# Mutating a minibinder against a tRNA-binding domain

The target is the tRNA-binding domain of methionine–tRNA ligase from Chlorobium limicola: DFLKVDLRVATVLGAEKVKKAGKLLKLQLKVGTEARQVLAGIAQFYSPEEMVGKQVVLVANLAERTIRGEISQGMILAVEGADGRLCVVEPVGDEINGQQIQ

The starting design is a 91-residue minibinder: RRKQIRKLRKQLEAAEAAFDAAGSKKEKKKAVKEVKRIMNQAEGIVEEHFRLLRPAVMPLGDDDDADDDDYKDFIAMSLNAMEALELYASQ

Here is the predicted structure of the unmutated complex.
């Protein structure tokens, strides 16, 4: 039982729409002292501007993938609301960036 | 559990191949519907709690106006999400 999903708190340092992929945002994440880029299927519900500064939950131990020519080094978690919207999971707290969720 | 998720991953890869080989929008929509079915099944196998917290893959509603690129992005994101579900099932 050593194969375990690795969930980490990450902070969104930057976000932008993915060119010609209208449902994807490209996020630059700080995870502890490291940076990661991930793609997230949230553009219908979140603008790039409102993502910057949020804390999110990252699935940190996925294989790297290329989607639309962009490298994605993980995925973030969301909750599906009653109306089918995605709501990004946002940990609240100071100095929790990089912490593992157990 | 883990064997079931691995079987679903293979089916998902086959659905991706069917999408790529499809010569009509109707056939492409059929492949996307199969991807949706496979992902719903995988989420149900993993845990009820995980259904609420999932990798952020764009929803594709009953939307006849989604283009091939939207479908392709959805499939790529679903494949990525399946890897997360596989790790979770390894707990």
């Amino acid at each position: 039982d050593f194969l375990k999903v690795d969930l980490r708190v990450a902070t969104v340092l930057g976000a932008e729409k993915v060119k010609k992929a209208g449902k994807l945002l490209k996020l630059q994440l700080k995870v502890g002292t490291e940076a990661r880029q991930v793609l997230a299927g949230i553009a219908q519900f979140y603008s790039p501007e409102e993502m910057v500064g949020k804390q999110v939950v990252l699935v940190a131990n996925l294989a790297e993938r290329t989607i639309r020519g962009e490298i994605s080094q993980g995925m973030i978690l969301a909750v599906e609301g009653a109306d089918g919207r995605l709501c990004v999971v946002e940990p609240v707290g100071d100095e929790i960036n990089g912490q593992q969720i157990q | 559990r883990r064997k079931q998720i691995r079987k679903l991953r293979k089916q998902l890869e086959a659905a991706e191949a069917a999408f790529d080989a499809a010569g009509s929008k109707k056939e492409k929509k059929k492949a996307v519907k199969e991807v949706k079915r496979i992902m719903n099944q995988a989420e149900g196998i993993v845990e009820e709690h995980f259904r609420l917290l999932r990798p952020a893959v764009m929803p594709l509603g009953d939307d006849d106006d989604a283009d091939d690129d939207d479908y392709k992005d959805f499939i790529a994101m679903s494949l990525n999400a399946m890897e997360a579900l596989e790790l979770y099932a390894s707990q």

In the starting complex, binder helix 3 lay along the target strand around Ile76 and Ala78, and the following loop passed target Lys23. Helix 4 crossed a hydrophobic surface, including target Leu24, Ile67 and Met75, and ended near target Val5. All structures and binding changes here were computed by a structure prediction model, not measured.

## Helix 4 and the loop before it

Introduced into the starting design, Ala84→Met and Tyr88→Thr produced no net change in predicted binding. In helix 4, Met84 reached target Val59 and Leu77, whereas alanine had met target Leu62. The short Thr88 only grazed target Val5, where the tyrosine ring had rested. Gain and loss may have cancelled, and the starting design was kept.

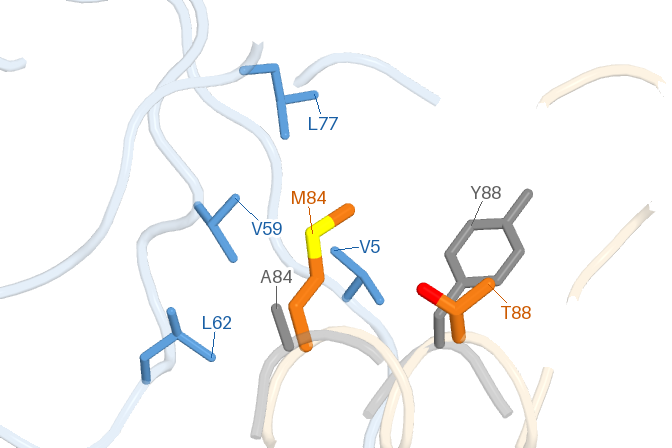
Ala84→Met and Tyr88→Thr near target Val5, Val59, Leu62 and Leu77, with old side chains gray, new ones orange and target residues blue. In every panel, a dashed line is a polar contact in that particular model; the text counts only contacts that most of the models share.

Against the target, Asp70→Thr and Asp73→Asn made for an essentially unchanged binder in the model. Both helix 4 positions gave up salt bridges, to target Lys23 and Arg68 respectively, but still touched those residues. Binder Asp64 now paired with target Lys23, perhaps compensating.

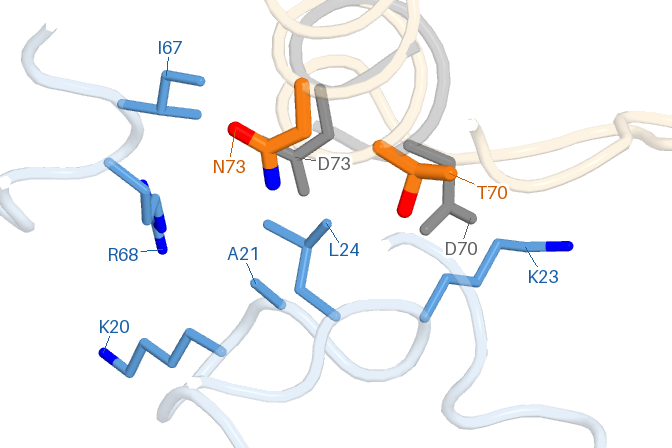
Asp70→Thr and Asp73→Asn beside target Lys23, Leu24 and Arg68.

With Pro59→Ile and Leu87→Glu, predicted binding deteriorated. In the loop, Ile59 kept proline's contact with target Leu86 but lost target Phe45. Near the end of helix 4, Leu87 had leaned on target Val5 and Asn61, while Glu87 found no stable partner. A charge plausibly suits that partly hydrophobic spot poorly, though either mutation could be responsible.

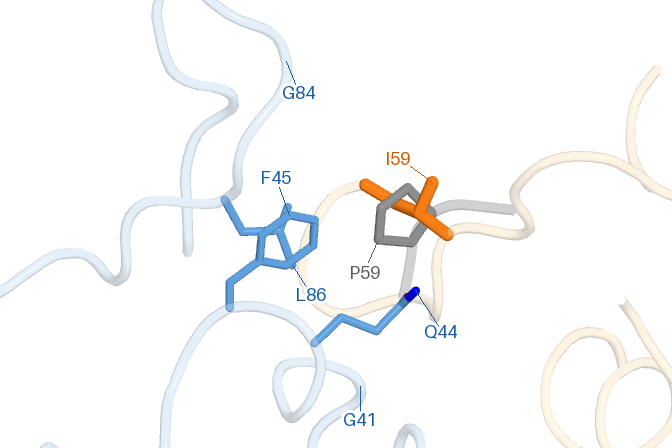
Pro59→Ile near target Phe45 and Leu86.

It would seem that Met58→Leu and Met77→Ile left predicted affinity where it was. Leu58 retained target Lys23 but let go of target Leu24 and Gly41. The branched Ile77 only skimmed the surface, where the longer methionine had nestled against target Leu24, Leu39 and Ala40. The contacts do not explain why these losses cost so little.

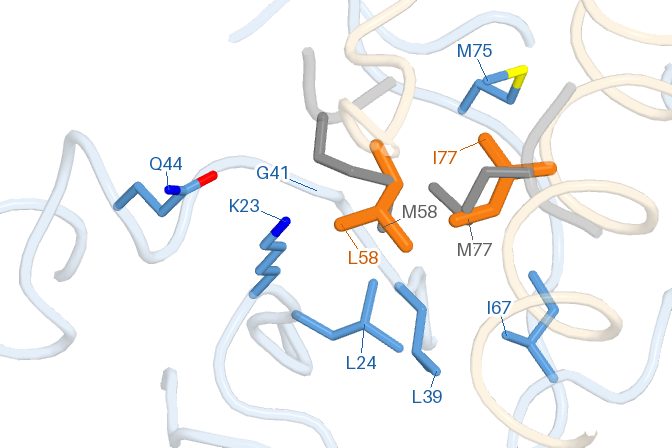
Met58→Leu and Met77→Ile around target Lys23, Leu24, Leu39 and Gly41.

Placed in the same loop, Pro59→Arg and Leu60→Arg produced no net change in computed binding. Arg59 traded proline's nonpolar contacts for a hydrogen bond to the backbone of target Gly84. Arg60 only brushed target Glu80, whereas leucine had touched target Lys23. This stretch apparently tolerated long, charged side chains.

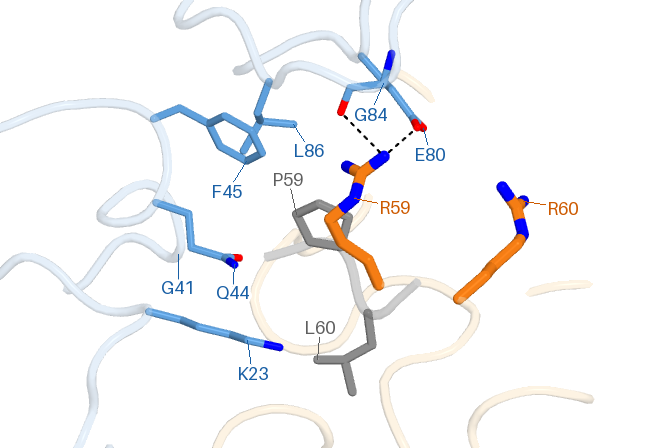
Pro59→Arg and Leu60→Arg near target Lys23, Phe45, Glu80 and Gly84.

## Helix 3 and the target strand

Ala56→Val with Leu87→Ser made for a worse predicted binder. In helix 3, the bulkier Val56 added contacts with target Leu77 and Ala78 but lost alanine's backbone hydrogen bond to target Gly41. Ser87 kept target Val5 but not Asn61. Crowding at position 56 could be to blame, although both variants that removed Leu87 had now fared worse.

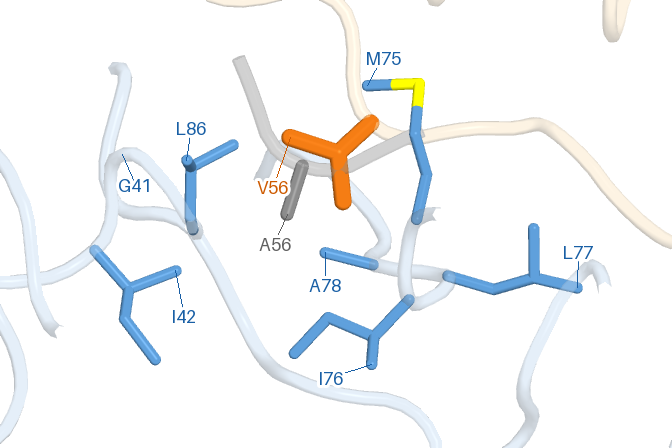
Ala56→Val among target Gly41, Ile76, Leu77 and Ala78.

After Arg54→Lys and Leu79→Met, modelled binding declined. Lys54 preserved arginine's backbone hydrogen bond to target Ala78 and its salt bridge to target Glu80. Met79, in helix 4, stayed as marginal to target Arg65 as leucine had been. Binder Met58 lost its hydrogen bond to target Gly41, but so had it in neutral variants, leaving the decline unexplained.

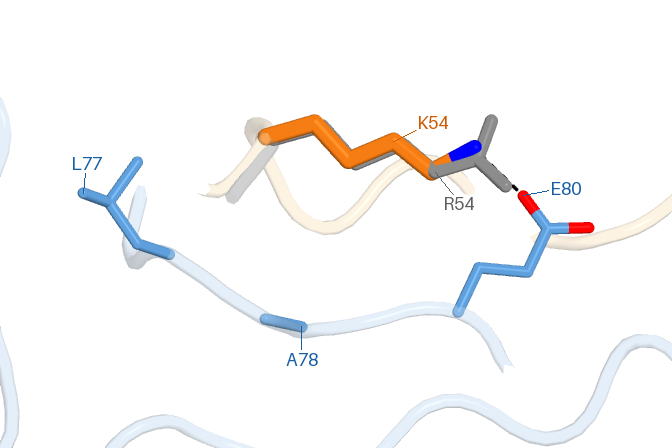
Arg54→Lys beside target Ala78 and Glu80.

Leu52→Met and Arg54→Gln appeared to leave predicted affinity about the same. Met52 lost even leucine's faint contact with the target strand. The uncharged Gln54 kept the backbone bond to target Ala78 without the salt bridge to target Glu80, suggesting that this charge pair was dispensable.

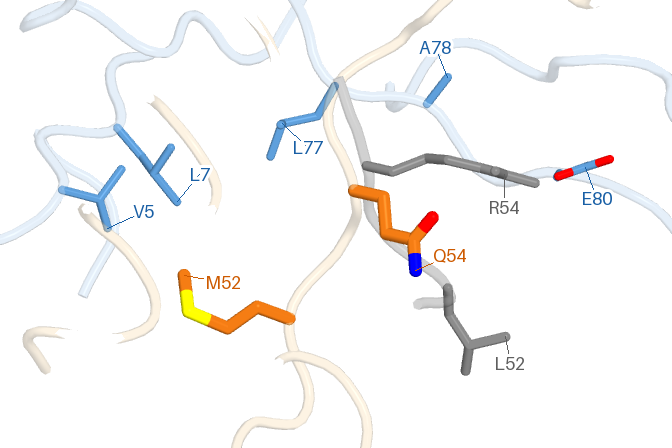
Leu52→Met and Arg54→Gln near target Leu77, Ala78 and Glu80.

Introduced into the starting design, Leu52→Tyr and Asp70→Glu produced a gain in predicted binding. Tyr52 settled against target Leu77 and took over from binder Arg54 the backbone hydrogen bond to target Ala78. Binder Pro55 moved from target Met75 to Ala78, Val79 and Leu86, and binder Ala56 released its bond to target Ile76. The longer Glu70 kept the salt bridge to target Lys23 and also lay against that side chain. The broad aromatic ring may have favored a new alignment along the strand, though neither mutation was tested alone. Both were carried forward in the best design so far.

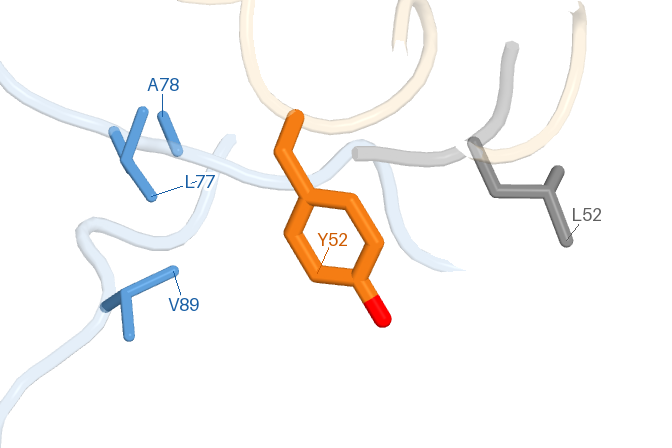
Leu52→Tyr near target Leu77, Ala78 and Val89, with the old binder laid onto the new pose.

## Around target Lys23 and Ala78

Against the target, Met58→Phe and Glu70→Asp made for a worse binder in the prediction. Phe58 retained methionine's contacts with target Lys23 and Leu24 and added a backbone bond to target Gly41. Asp70 still paired with target Lys23, while binder Asp73 lost target Leu24. The rigid ring or the shorter acid may have fitted less comfortably, but the contacts offer no clear cause.

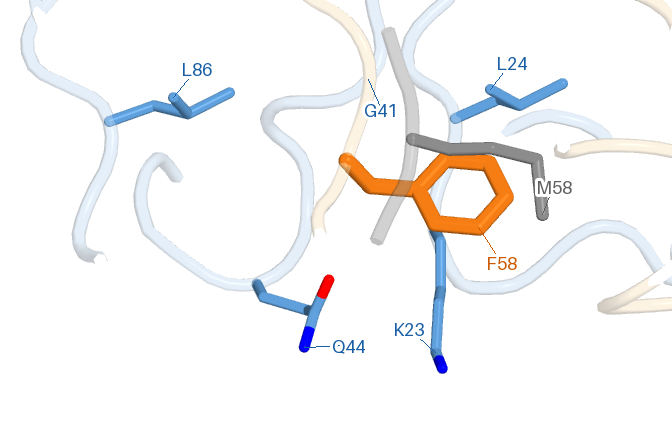
Met58→Phe beside target Lys23, Leu24 and Gly41.

With Arg51→Gln and Pro55→Met, computed binding fell below that of the best design so far. Gln51 lost arginine's light touch on the target strand. Met55 sat against target Val59, Met75 and Leu77 instead of Ala78, Val79 and Leu86, and the backbone bond to target Ala78 passed from binder Tyr52 back to Arg54. The compact, rigid proline may have helped hold the newer alignment.

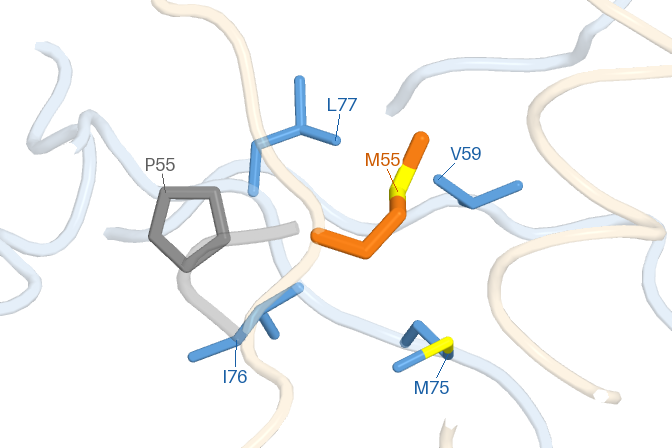
Pro55→Met near target Val59, Met75 and Leu77, with the old binder laid onto the new pose.

## Outside the contact surface

It would seem that Ala31→Leu and Val46→Ala left predicted affinity higher. Neither position 31, in helix 2, nor position 46, in a loop, had stable contact with the target before or after. Any benefit was presumably indirect, perhaps through the binder's own fold. Both mutations joined the best design so far.

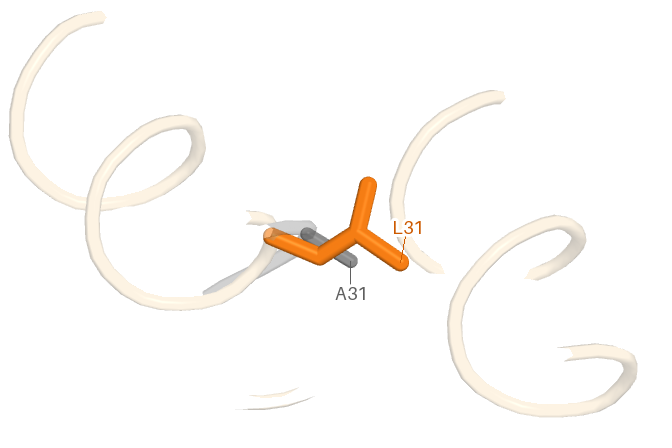
Ala31→Leu, with no target residue close enough to be drawn.

## The strand contact and the neighboring loop

Introduced into that design, Tyr52→Leu and Pro59→Ser produced a loss in predicted binding. Leu52 kept target Leu77 and the backbone bond to target Ala78 but did not reach target Val79 as tyrosine had. Ser59 kept the backbone hydrogen bond to target Lys23 without proline's close packing there, and binder Asp64 lost its salt bridge to that lysine.

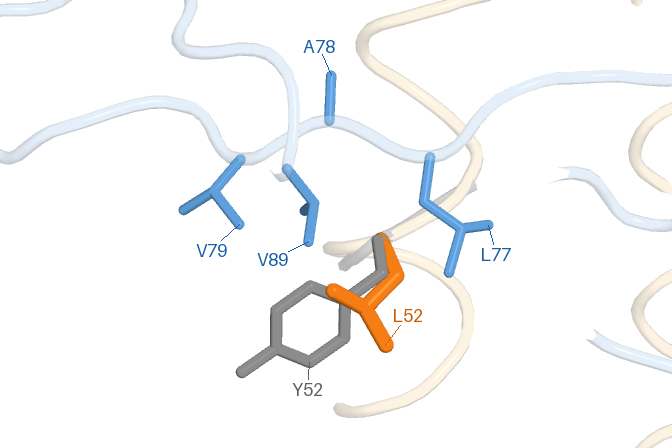
Tyr52→Leu beside target Leu77, Ala78 and Val79.

Gln41→Glu with Tyr52→Leu made for a worse modelled binder. Position 41, in helix 2, stayed clear of the target. Leu52 held the backbone bond to target Ala78 but lost both Leu77 and Val79. The shared mutation in these two variants suggested that the larger ring mattered.

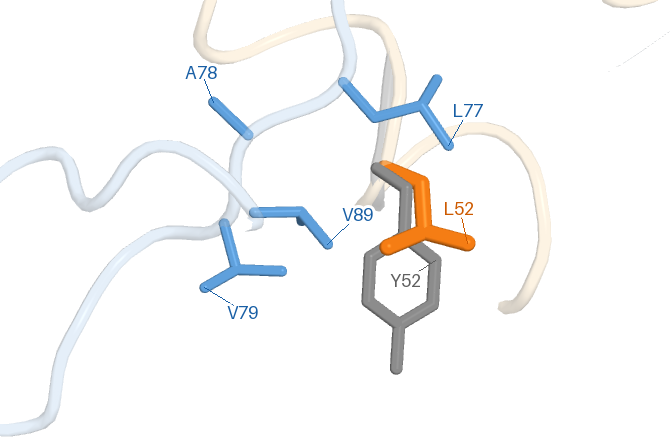
Tyr52→Leu against the target strand from Leu77 to Val79.

With Pro59→Ser and Asp62→Ser, predicted binding held steady, and neither was retained. Loop position 62 had no lasting target contact in either form. Ser59 again kept only its backbone bond to target Lys23, and binder Asp64 again lost its salt bridge. These losses seemed affordable, pointing to Tyr52→Leu as the likelier cause of the earlier decline.

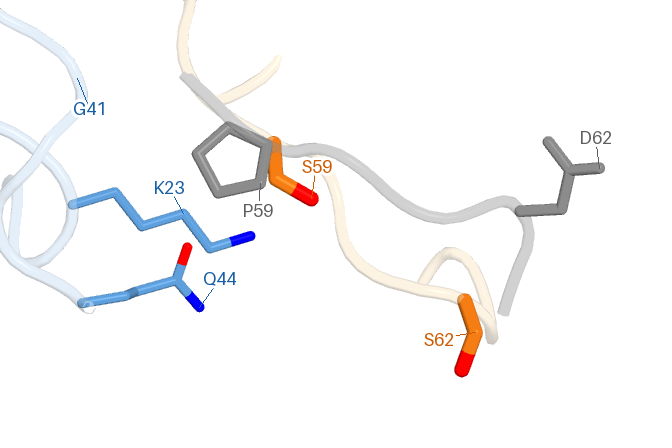
Pro59→Ser and Asp62→Ser near target Lys23, Gly41 and Gln44.

## The middle of helix 4

Ala76→Asp and Asn80→His appeared to leave predicted affinity lower. Asp76 put a charge against hydrophobic target Ile67, where alanine had sat. His80 exchanged asparagine's hydrogen bond to target Arg65 for bonds to target Ser72 and the Gly74 backbone, and also reached target Met75. Meanwhile, binder Tyr52 lost target Val79 and its bond to target Ala78. The poorly matched charge or the disturbed strand alignment may have outweighed the added contacts.

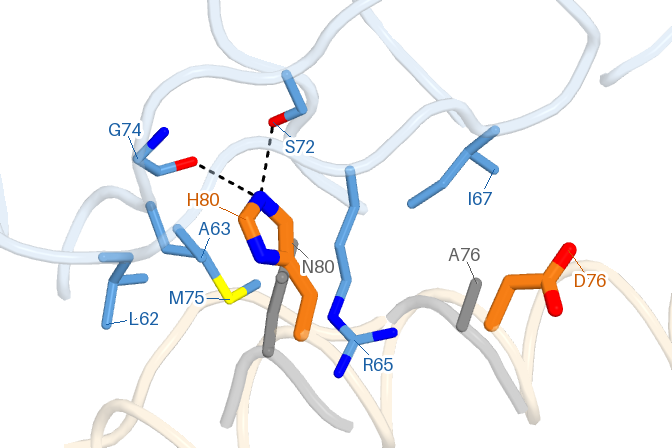
Ala76→Asp and Asn80→His among target Arg65, Ile67, Ser72, Gly74 and Met75.

## The whole interface

The best design overall carried Ala31→Leu, Val46→Ala, Leu52→Tyr and Asp70→Glu. It was predicted to bind far better than the starting design, with a confidently modelled interface.

Its sequence was: RRKQIRKLRKQLEAAEAAFDAAGSKKEKKKLVKEVKRIMNQAEGIAEEHFRYLRPAVMPLGDDDDADDDEYKDFIAMSLNAMEALELYASQ

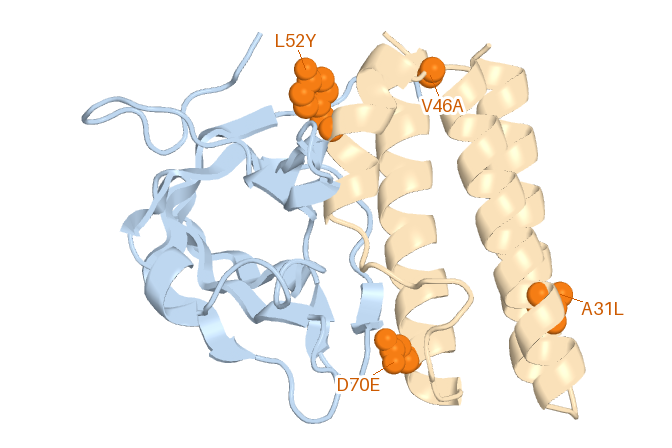
The final complex, with the target pale blue, the binder pale orange and side chains that differ from the start as orange spheres.

The predictions favor a binder that follows the target strand from Leu77 to Val79, with tyrosine at position 52 covering those hydrophobic side chains and its backbone bonded to target Ala78. They also favor compact residues nearby, Pro55 and Ala56.

Along helix 4, the favored design places nonpolar Ala76, Met77 and Leu87 against target Ile67, Leu24 and Val5 respectively, with Asn80 hydrogen-bonded to target Arg65. Acidic Glu70, Asp73 and Glu83 meet target Lys23, Arg68 and Arg65, although some salt bridges could be lost at little predicted cost. Loop position 59 seems permissive, and positions away from the target deserve attention too.

With the caution that every mutation was tested in a pair, the predictions argue against shrinking Tyr52, enlarging positions 55 and 56, combining Phe58 with Asp70, or putting polar or charged side chains at positions 76 and 87.